A binder for this site on a Streptomyces leucine-rich repeat domain-containing protein faces a mixed chemical problem. The surface, built mostly from loops, places charged and polar groups beside aromatic rings and prolines, so covering its nonpolar parts risks burying groups that need water or a hydrogen-bond partner. The binder here is a nanobody, numbered sequentially along its chain rather than by an antibody scheme. Every structure is computed, and every binding outcome is inferred from those structures rather than measured.

Target sequence: MLEYLVLDNTDVVDLQPLRELRCLTFLSAAGTDVLDIADVPESLEQLSLSQTKVSDIARVRSLTSLRRINLDYAPVRDLRPLSDVPTLKYVSLLQAQAGIPEDLELRGVEVNYRSWPAW

Starting nanobody: QVKLEESGGGLVQAGGSLRLSCAASERRVDRNAMAWFRQAPGAEREFVAVINLILGLTYYADSVKGRFTISRDNAKVTVYLQMNNLKREDTAVYFCAVGRNLDRPPIPENMDYWGQGTQVTVSS

The two are predicted to dock like this:
């Protein structure tokens, strides 16, 4: 009964093996070559895609428990799918990446805008 | 193992220009930072410029700001350093480096892979 999985900084590209992990609530794939999140399980509450190659986050519409997402350094330009995630409470991204849909701020979603360089 | 190959170094007169290249052997570096450092004889290796390969954001040492430009090719596996208005103080071996953690400052201790370096010599 796996609930937490950290794949950070591995050579993982393919998340298909994760789609049957129905108890998984936390997934971090930070620093990997992951491009596609179609197979992340719907049970996720927290998802980190920091420094991945993910550009399309439409899958979040199916993540009915998702509360927190980290998109720092991911090449996502369109954040509108996040508007369709009513459970969402927190988003992290760089200011240079994309603009946040205004409805998220009005709903009280916490937005962590980061800058680069961070040092 | 990522291999980095620098090219473009040479001898140039003060006020001239050179363009350095660094080619990475692995496409996976396209989510990392690539940086240029330089080392003059008897000096410590010093930061010159860095590019965030995912987002294309750049940062420069004060000593080269306005004269040097870091850029990348479309495949994000080759990084360039355009060096204009070269000065005698720019004479050094120039090293390409890759840092996998974008949140860390570009100091030598934080770099994961290094090239062998290319000599730039600026004559009066």

Substitutions are always in the nanobody. Each mutant is compared with the baseline, the best design up to that point, which is initially the starting nanobody.

## Arg31 to Tyr

Changing Arg31 to Tyr in CDR1 is predicted to be harmful. The arginine forms a salt bridge with target Asp33, packs against Gly31 and Thr32, and hydrogen-bonds to the Gly31 backbone, while its own backbone bonds to Gln51. Tyrosine keeps no stable contact, and the nanobody docks differently. A neutral ring probably cannot replace a flexible, charged hydrogen-bond donor here. The baseline stays.

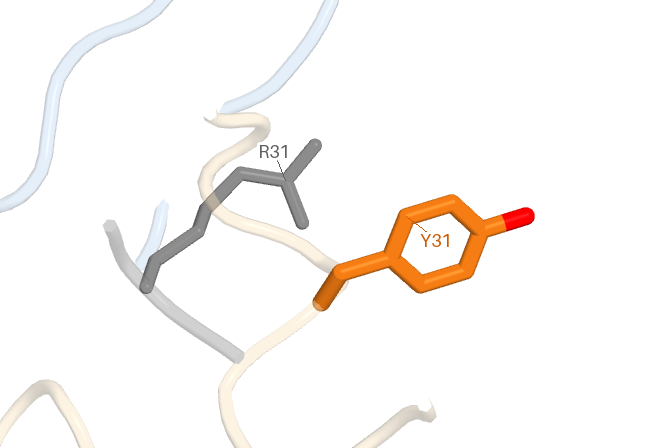
Arg31 to Tyr, with the old binder laid onto the new pose, the old side chain gray and the new one orange; target residues, blue in close-ups, are too distant to appear. In every panel, a dashed line is a polar contact in that particular model; the text goes by what most predictions agree on, which may be fewer bonds.

## Thr58 to Arg, Asp103 to Trp

With Thr58 to Arg in CDR2 and Asp103 to Trp in CDR3, predicted affinity falls sharply. Thr58 only grazes target Trp116, whereas Asp103 packs against and hydrogen-bonds to target Tyr73 and pairs with Arg114. The mutant has no reliable docking arrangement and is dropped. Losing the carboxylate is the likelier cause, although the pair does not isolate it.

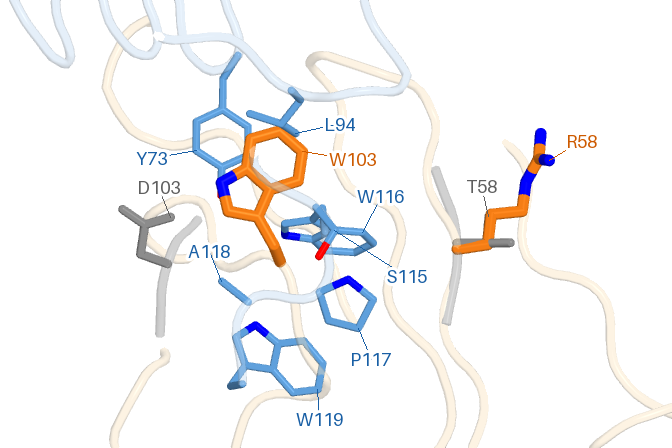
Asp103 to Trp and Thr58 to Arg, overlaid on the earlier pose near target Tyr73, Trp116 and Trp119.

## Ile54 to Val, Leu102 to Gln

Combining Ile54 to Val in CDR2 with Leu102 to Gln in CDR3 is predicted to be very harmful. Both original residues lie against target Gln51 and Tyr73; Ile54 also reaches Pro75, and the Leu102 backbone bonds to Trp116. No dependable complex emerges. Shortening one side chain and making the other polar may weaken the cover over Tyr73, and neither change is kept.

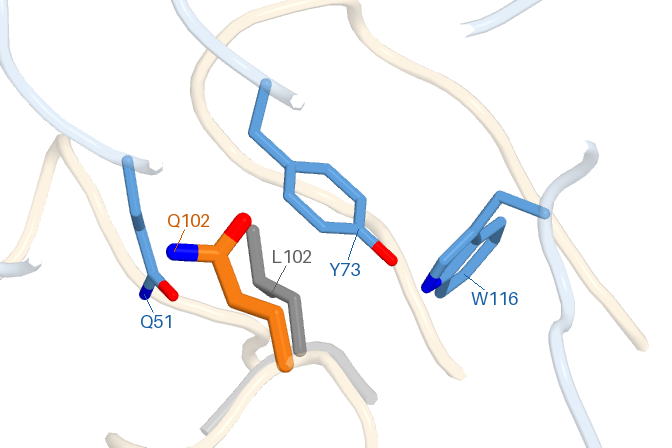
Leu102 to Gln, overlaid on the earlier pose with target Gln51, Tyr73 and Trp116.

## Arg31 to His, Asn101 to Ser

Arg31 to His, paired with Asn101 to Ser in CDR3, lowers predicted affinity greatly. The pose shifts, and histidine makes none of arginine's contacts around target Asp33, plausibly because it is shorter and mostly uncharged. Position 101 merely trades a glancing contact with target Gln51 for one with Trp116. The baseline is unchanged.

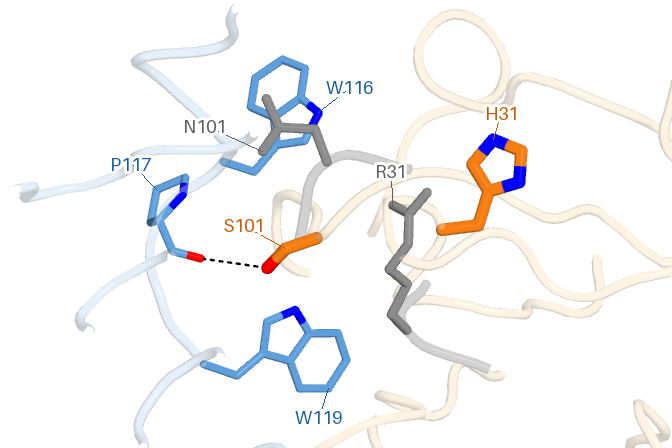
Arg31 to His and Asn101 to Ser, with the old binder laid onto the new pose near target Trp116, Pro117 and Trp119.

## Arg31 to Lys, Leu55 to Ser

For Arg31 to Lys with Leu55 to Ser in CDR2, the prediction is a steep loss of affinity. The mutant cannot be placed with confidence and is discarded. Lysine retains the charge but lacks arginine's broad array of hydrogen-bond donors, while serine removes the bulk that rests on target Tyr73 and Gln97. Either could be responsible.

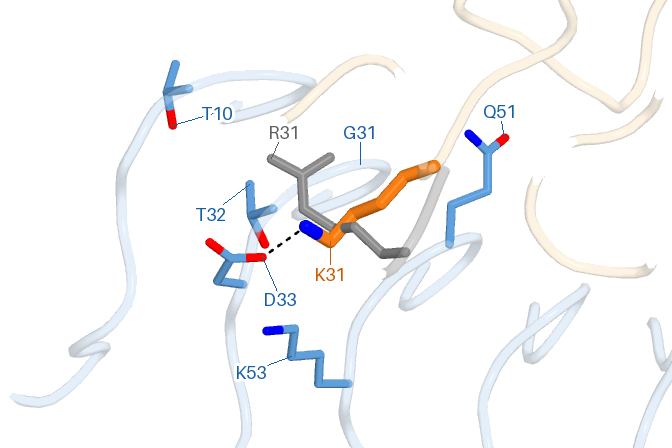
Arg31 to Lys beside target Gly31, Thr32, Asp33 and Gln51.

## Asp103 to Met

On its own, Asp103 to Met is predicted to be strongly harmful. No credible pose remains, so the baseline keeps its aspartate. Methionine can neither pair with target Arg114 nor accept a good hydrogen bond from Tyr73, which suggests that these polar interactions help fix CDR3 in place.

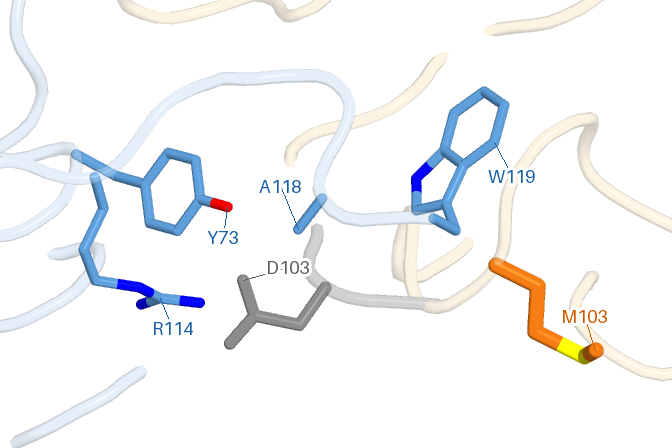
Asp103 to Met, overlaid on the earlier pose with target Tyr73 and Arg114.

## Leu57 to Ile, Asp103 to Glu

When Leu57 to Ile in CDR2 accompanies Asp103 to Glu, predicted affinity drops far below the baseline. Although both changes are conservative, the docking becomes uncertain, and neither is retained. Isoleucine's earlier branch may disturb the fit that leucine has against target Ala96 and Trp116, or glutamate's extra methylene may misplace the charge between Tyr73 and Arg114.

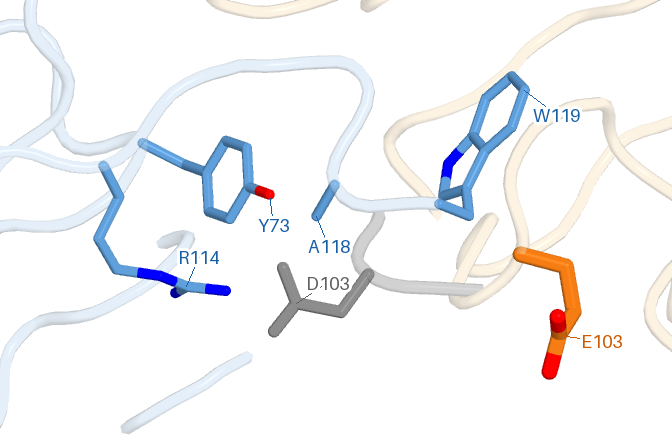
Asp103 to Glu, overlaid on the earlier pose with target Tyr73 and Arg114.

## Asp103 to Ile

The single substitution Asp103 to Ile brings a large fall in predicted affinity. Again no trustworthy pose is found, and the baseline stands. Isoleucine is closer to aspartate in reach than methionine is, but offers target Tyr73 and Arg114 no polar partner, so the position seems to need more than packing.

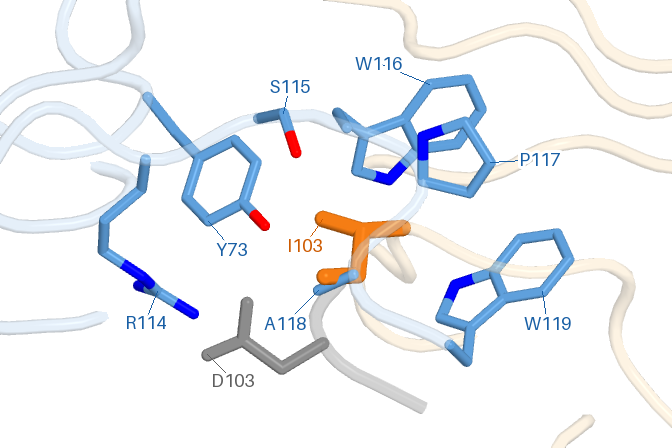
Asp103 to Ile, overlaid on the earlier pose with target Tyr73, Arg114 and Trp119.

## Gly99 to Leu, Pro105 to Gln

Together, Gly99 to Leu and Pro105 to Gln in CDR3 are predicted to be helpful. Position 99 has no lasting target contact before or after, and glutamine lies on target Trp119 as proline does. Elsewhere, nanobody Leu55 gains packing against target Pro75. Leucine might restrict the loop's flexibility, but the contacts do not show which substitution matters. Both enter the baseline.

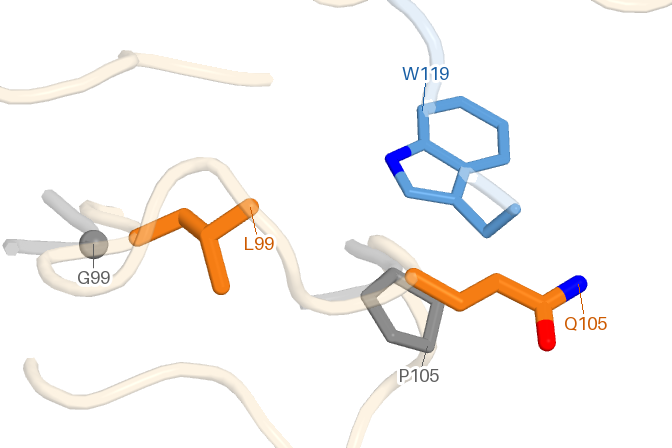
Pro105 to Gln and Gly99 to Leu, with target Trp119.

## Asn52 to Ile

Predicted affinity rises with Asn52 to Ile in CDR2. Asparagine packs only against target Trp116, whereas isoleucine reaches Tyr73 as well, and a hydrocarbon probably suits the space between these rings better than an amide.

The surrounding interface adjusts. Nanobody Arg31 and Gln105 gain hydrogen bonds to the backbones of target Thr32 and Ala118, respectively, and framework Phe47 meets Trp119. Nanobody Ile54 leaves target Gln51 and Tyr73, and Leu102 loses its backbone bond to Trp116. Ile52 is carried forward.

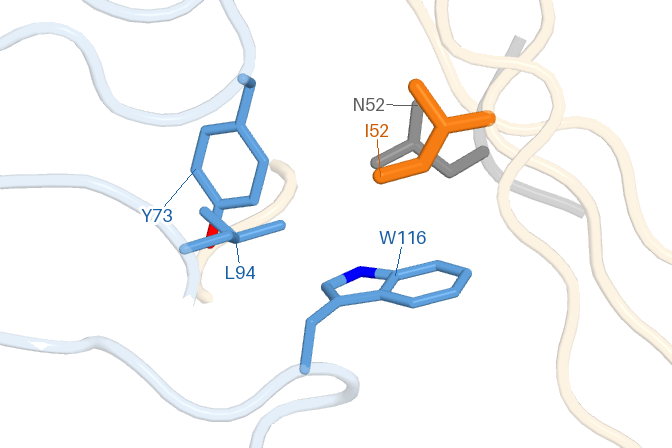
Asn52 to Ile among target Tyr73, Leu94 and Trp116.

## Gln105 to Pro, Pro106 to Val

Gln105 to Pro with Pro106 to Val in CDR3 is predicted to be harmless, with no clear gain. Proline gives up glutamine's hydrogen bond to target Ala118 but packs against that residue and Trp119. Valine keeps the contact with target Pro117 and loses the one with Trp119. These changes may offset each other, and the baseline is retained.

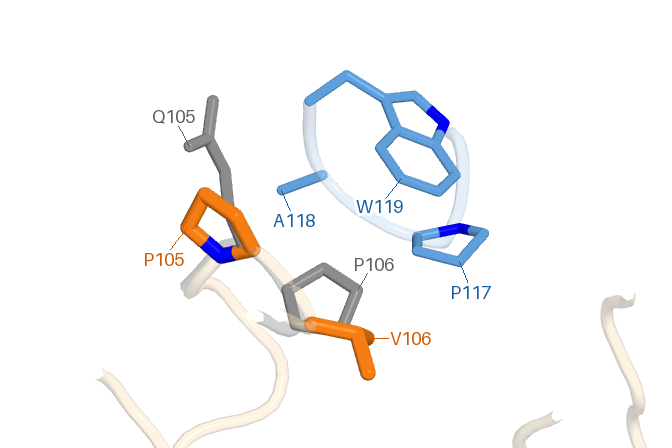
Gln105 to Pro and Pro106 to Val beside target Pro117, Ala118 and Trp119.

## Thr58 to Trp, Gln105 to Met

Thr58 to Trp and Gln105 to Met leave predicted affinity about level. Even tryptophan at 58 only brushes target Trp116. Methionine still rests on target Trp119 but lacks the bond to Ala118. Nanobody Leu102 and Arg104 gain backbone bonds to target Trp116 and Trp119, and Asp103 packs on Tyr73, while Phe47 loses Trp119 and Pro106 loses Pro117. Position 105 appears tolerant, but neither substitution is adopted.

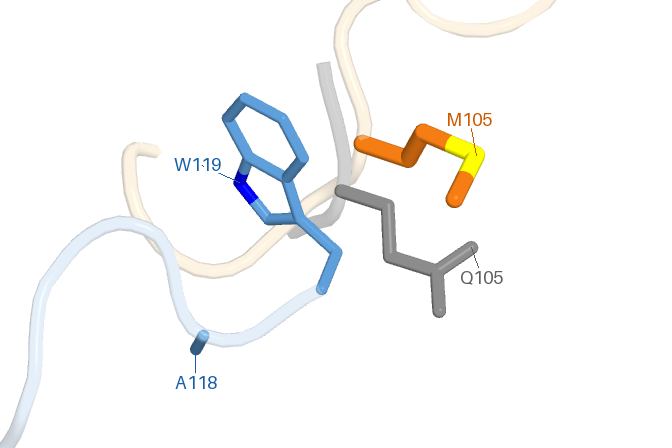
Gln105 to Met with target Ala118 and Trp119.

## Arg31 to Ile, Pro106 to Thr

The combination of Arg31 to Ile and Pro106 to Thr is predicted to be severely harmful. It yields no convincing complex and is set aside. Isoleucine cannot supply arginine's salt bridge to target Asp33 or its bonds to the Gly31 and Thr32 backbones. That fits the earlier Arg31 mutants, though removing proline's ring from target Pro117 and Trp119 may contribute.

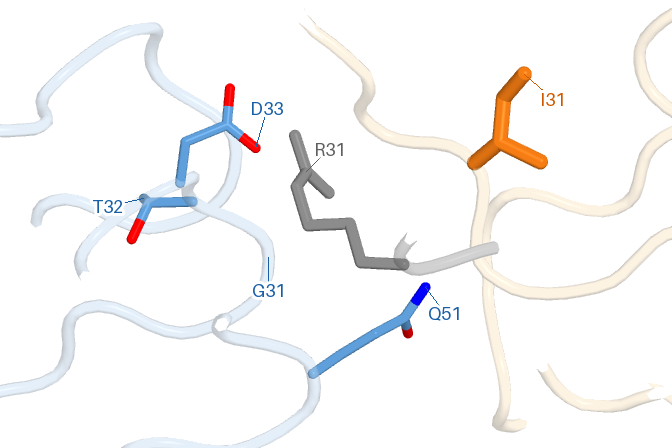
Arg31 to Ile, overlaid on the earlier pose with target Gly31, Thr32, Asp33 and Gln51.

## Arg28 to Asn, Gln105 to Pro

Pairing Arg28 to Asn in CDR1 with Gln105 to Pro raises predicted affinity. Arg28's salt bridge to target Asp11 disappears, and asparagine finds no persistent partner. Proline again exchanges the hydrogen bond to target Ala118 for packing while staying on Trp119, and nanobody Asn32 gains a hydrogen bond to target Gln51. The salt bridge is evidently dispensable here, but the gain cannot be assigned to either substitution. This mutant becomes the baseline.

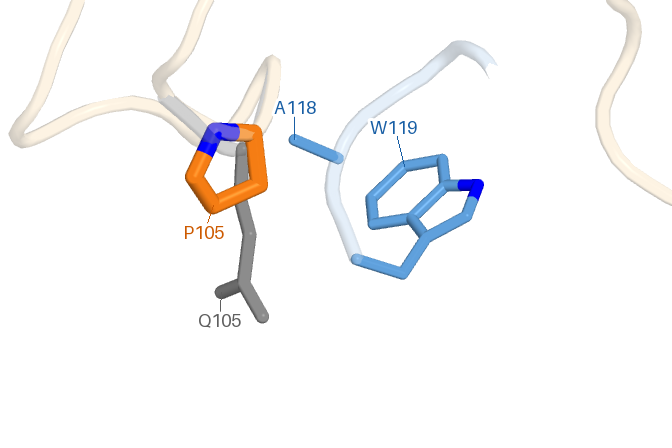
Gln105 to Pro against target Ala118 and Trp119.

## Leu102 to Phe

Replacing Leu102 with Phe is predicted to be highly harmful. Phenylalanine still packs against target Gln51 and Tyr73, but its backbone bond goes to Trp116 rather than Tyr73. Nanobody Asn32, Phe47 and Pro105 lose their contacts with target Gln51, Trp119 and Ala118, respectively. The larger ring may push the binder out of its close fit, and leucine stays.

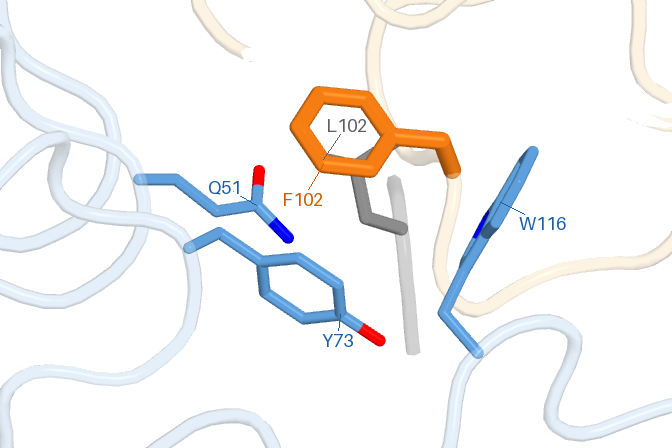
Leu102 to Phe with target Gln51, Tyr73 and Trp116.

## The resulting design

The best design overall carries Arg28 to Asn, Asn52 to Ile and Gly99 to Leu, with position 105 back at proline. Its interface is modelled with confidence, and its predicted affinity is far above that of the starting nanobody.

Final nanobody: QVKLEESGGGLVQAGGSLRLSCAASERNVDRNAMAWFRQAPGAEREFVAVIILILGLTYYADSVKGRFTISRDNAKVTVYLQMNNLKREDTAVYFCAVLRNLDRPPIPENMDYWGQGTQVTVSS

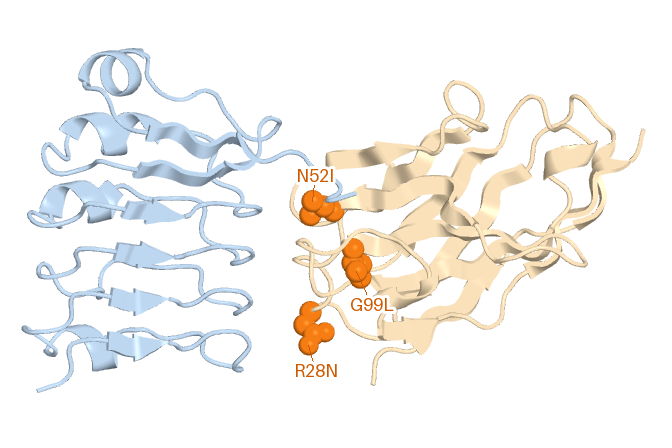
The whole final complex, with the target pale blue, the binder pale orange and side chains that differ from the start as orange spheres.

## What the target wants

The predictions favor a nonpolar center held by well-placed charges. Nanobody Arg31 serves target Asp33 and the neighboring backbone, and nanobody Asp103 serves target Tyr73 and Arg114. Nanobody Asp30 also pairs with target Lys53, although its importance is untested.

Around target Tyr73, Pro75 and Trp116, the models favor aliphatic binder side chains, most clearly isoleucine at 52 and leucine at 102, supported by Val50, Ile54, Leu55 and Leu57. Binder Phe47, Tyr59, Pro105 and Pro106 cover target Trp119. Position 105 accommodates proline, glutamine or methionine, and position 28 needs no salt bridge.

The predictions argue against replacing Arg31 or Asp103 and against an aromatic ring at 102. Smaller, more polar or differently branched residues at 54, 55 and 57, and glutamine at 102, also warrant caution, although the evidence against them comes only from paired substitutions.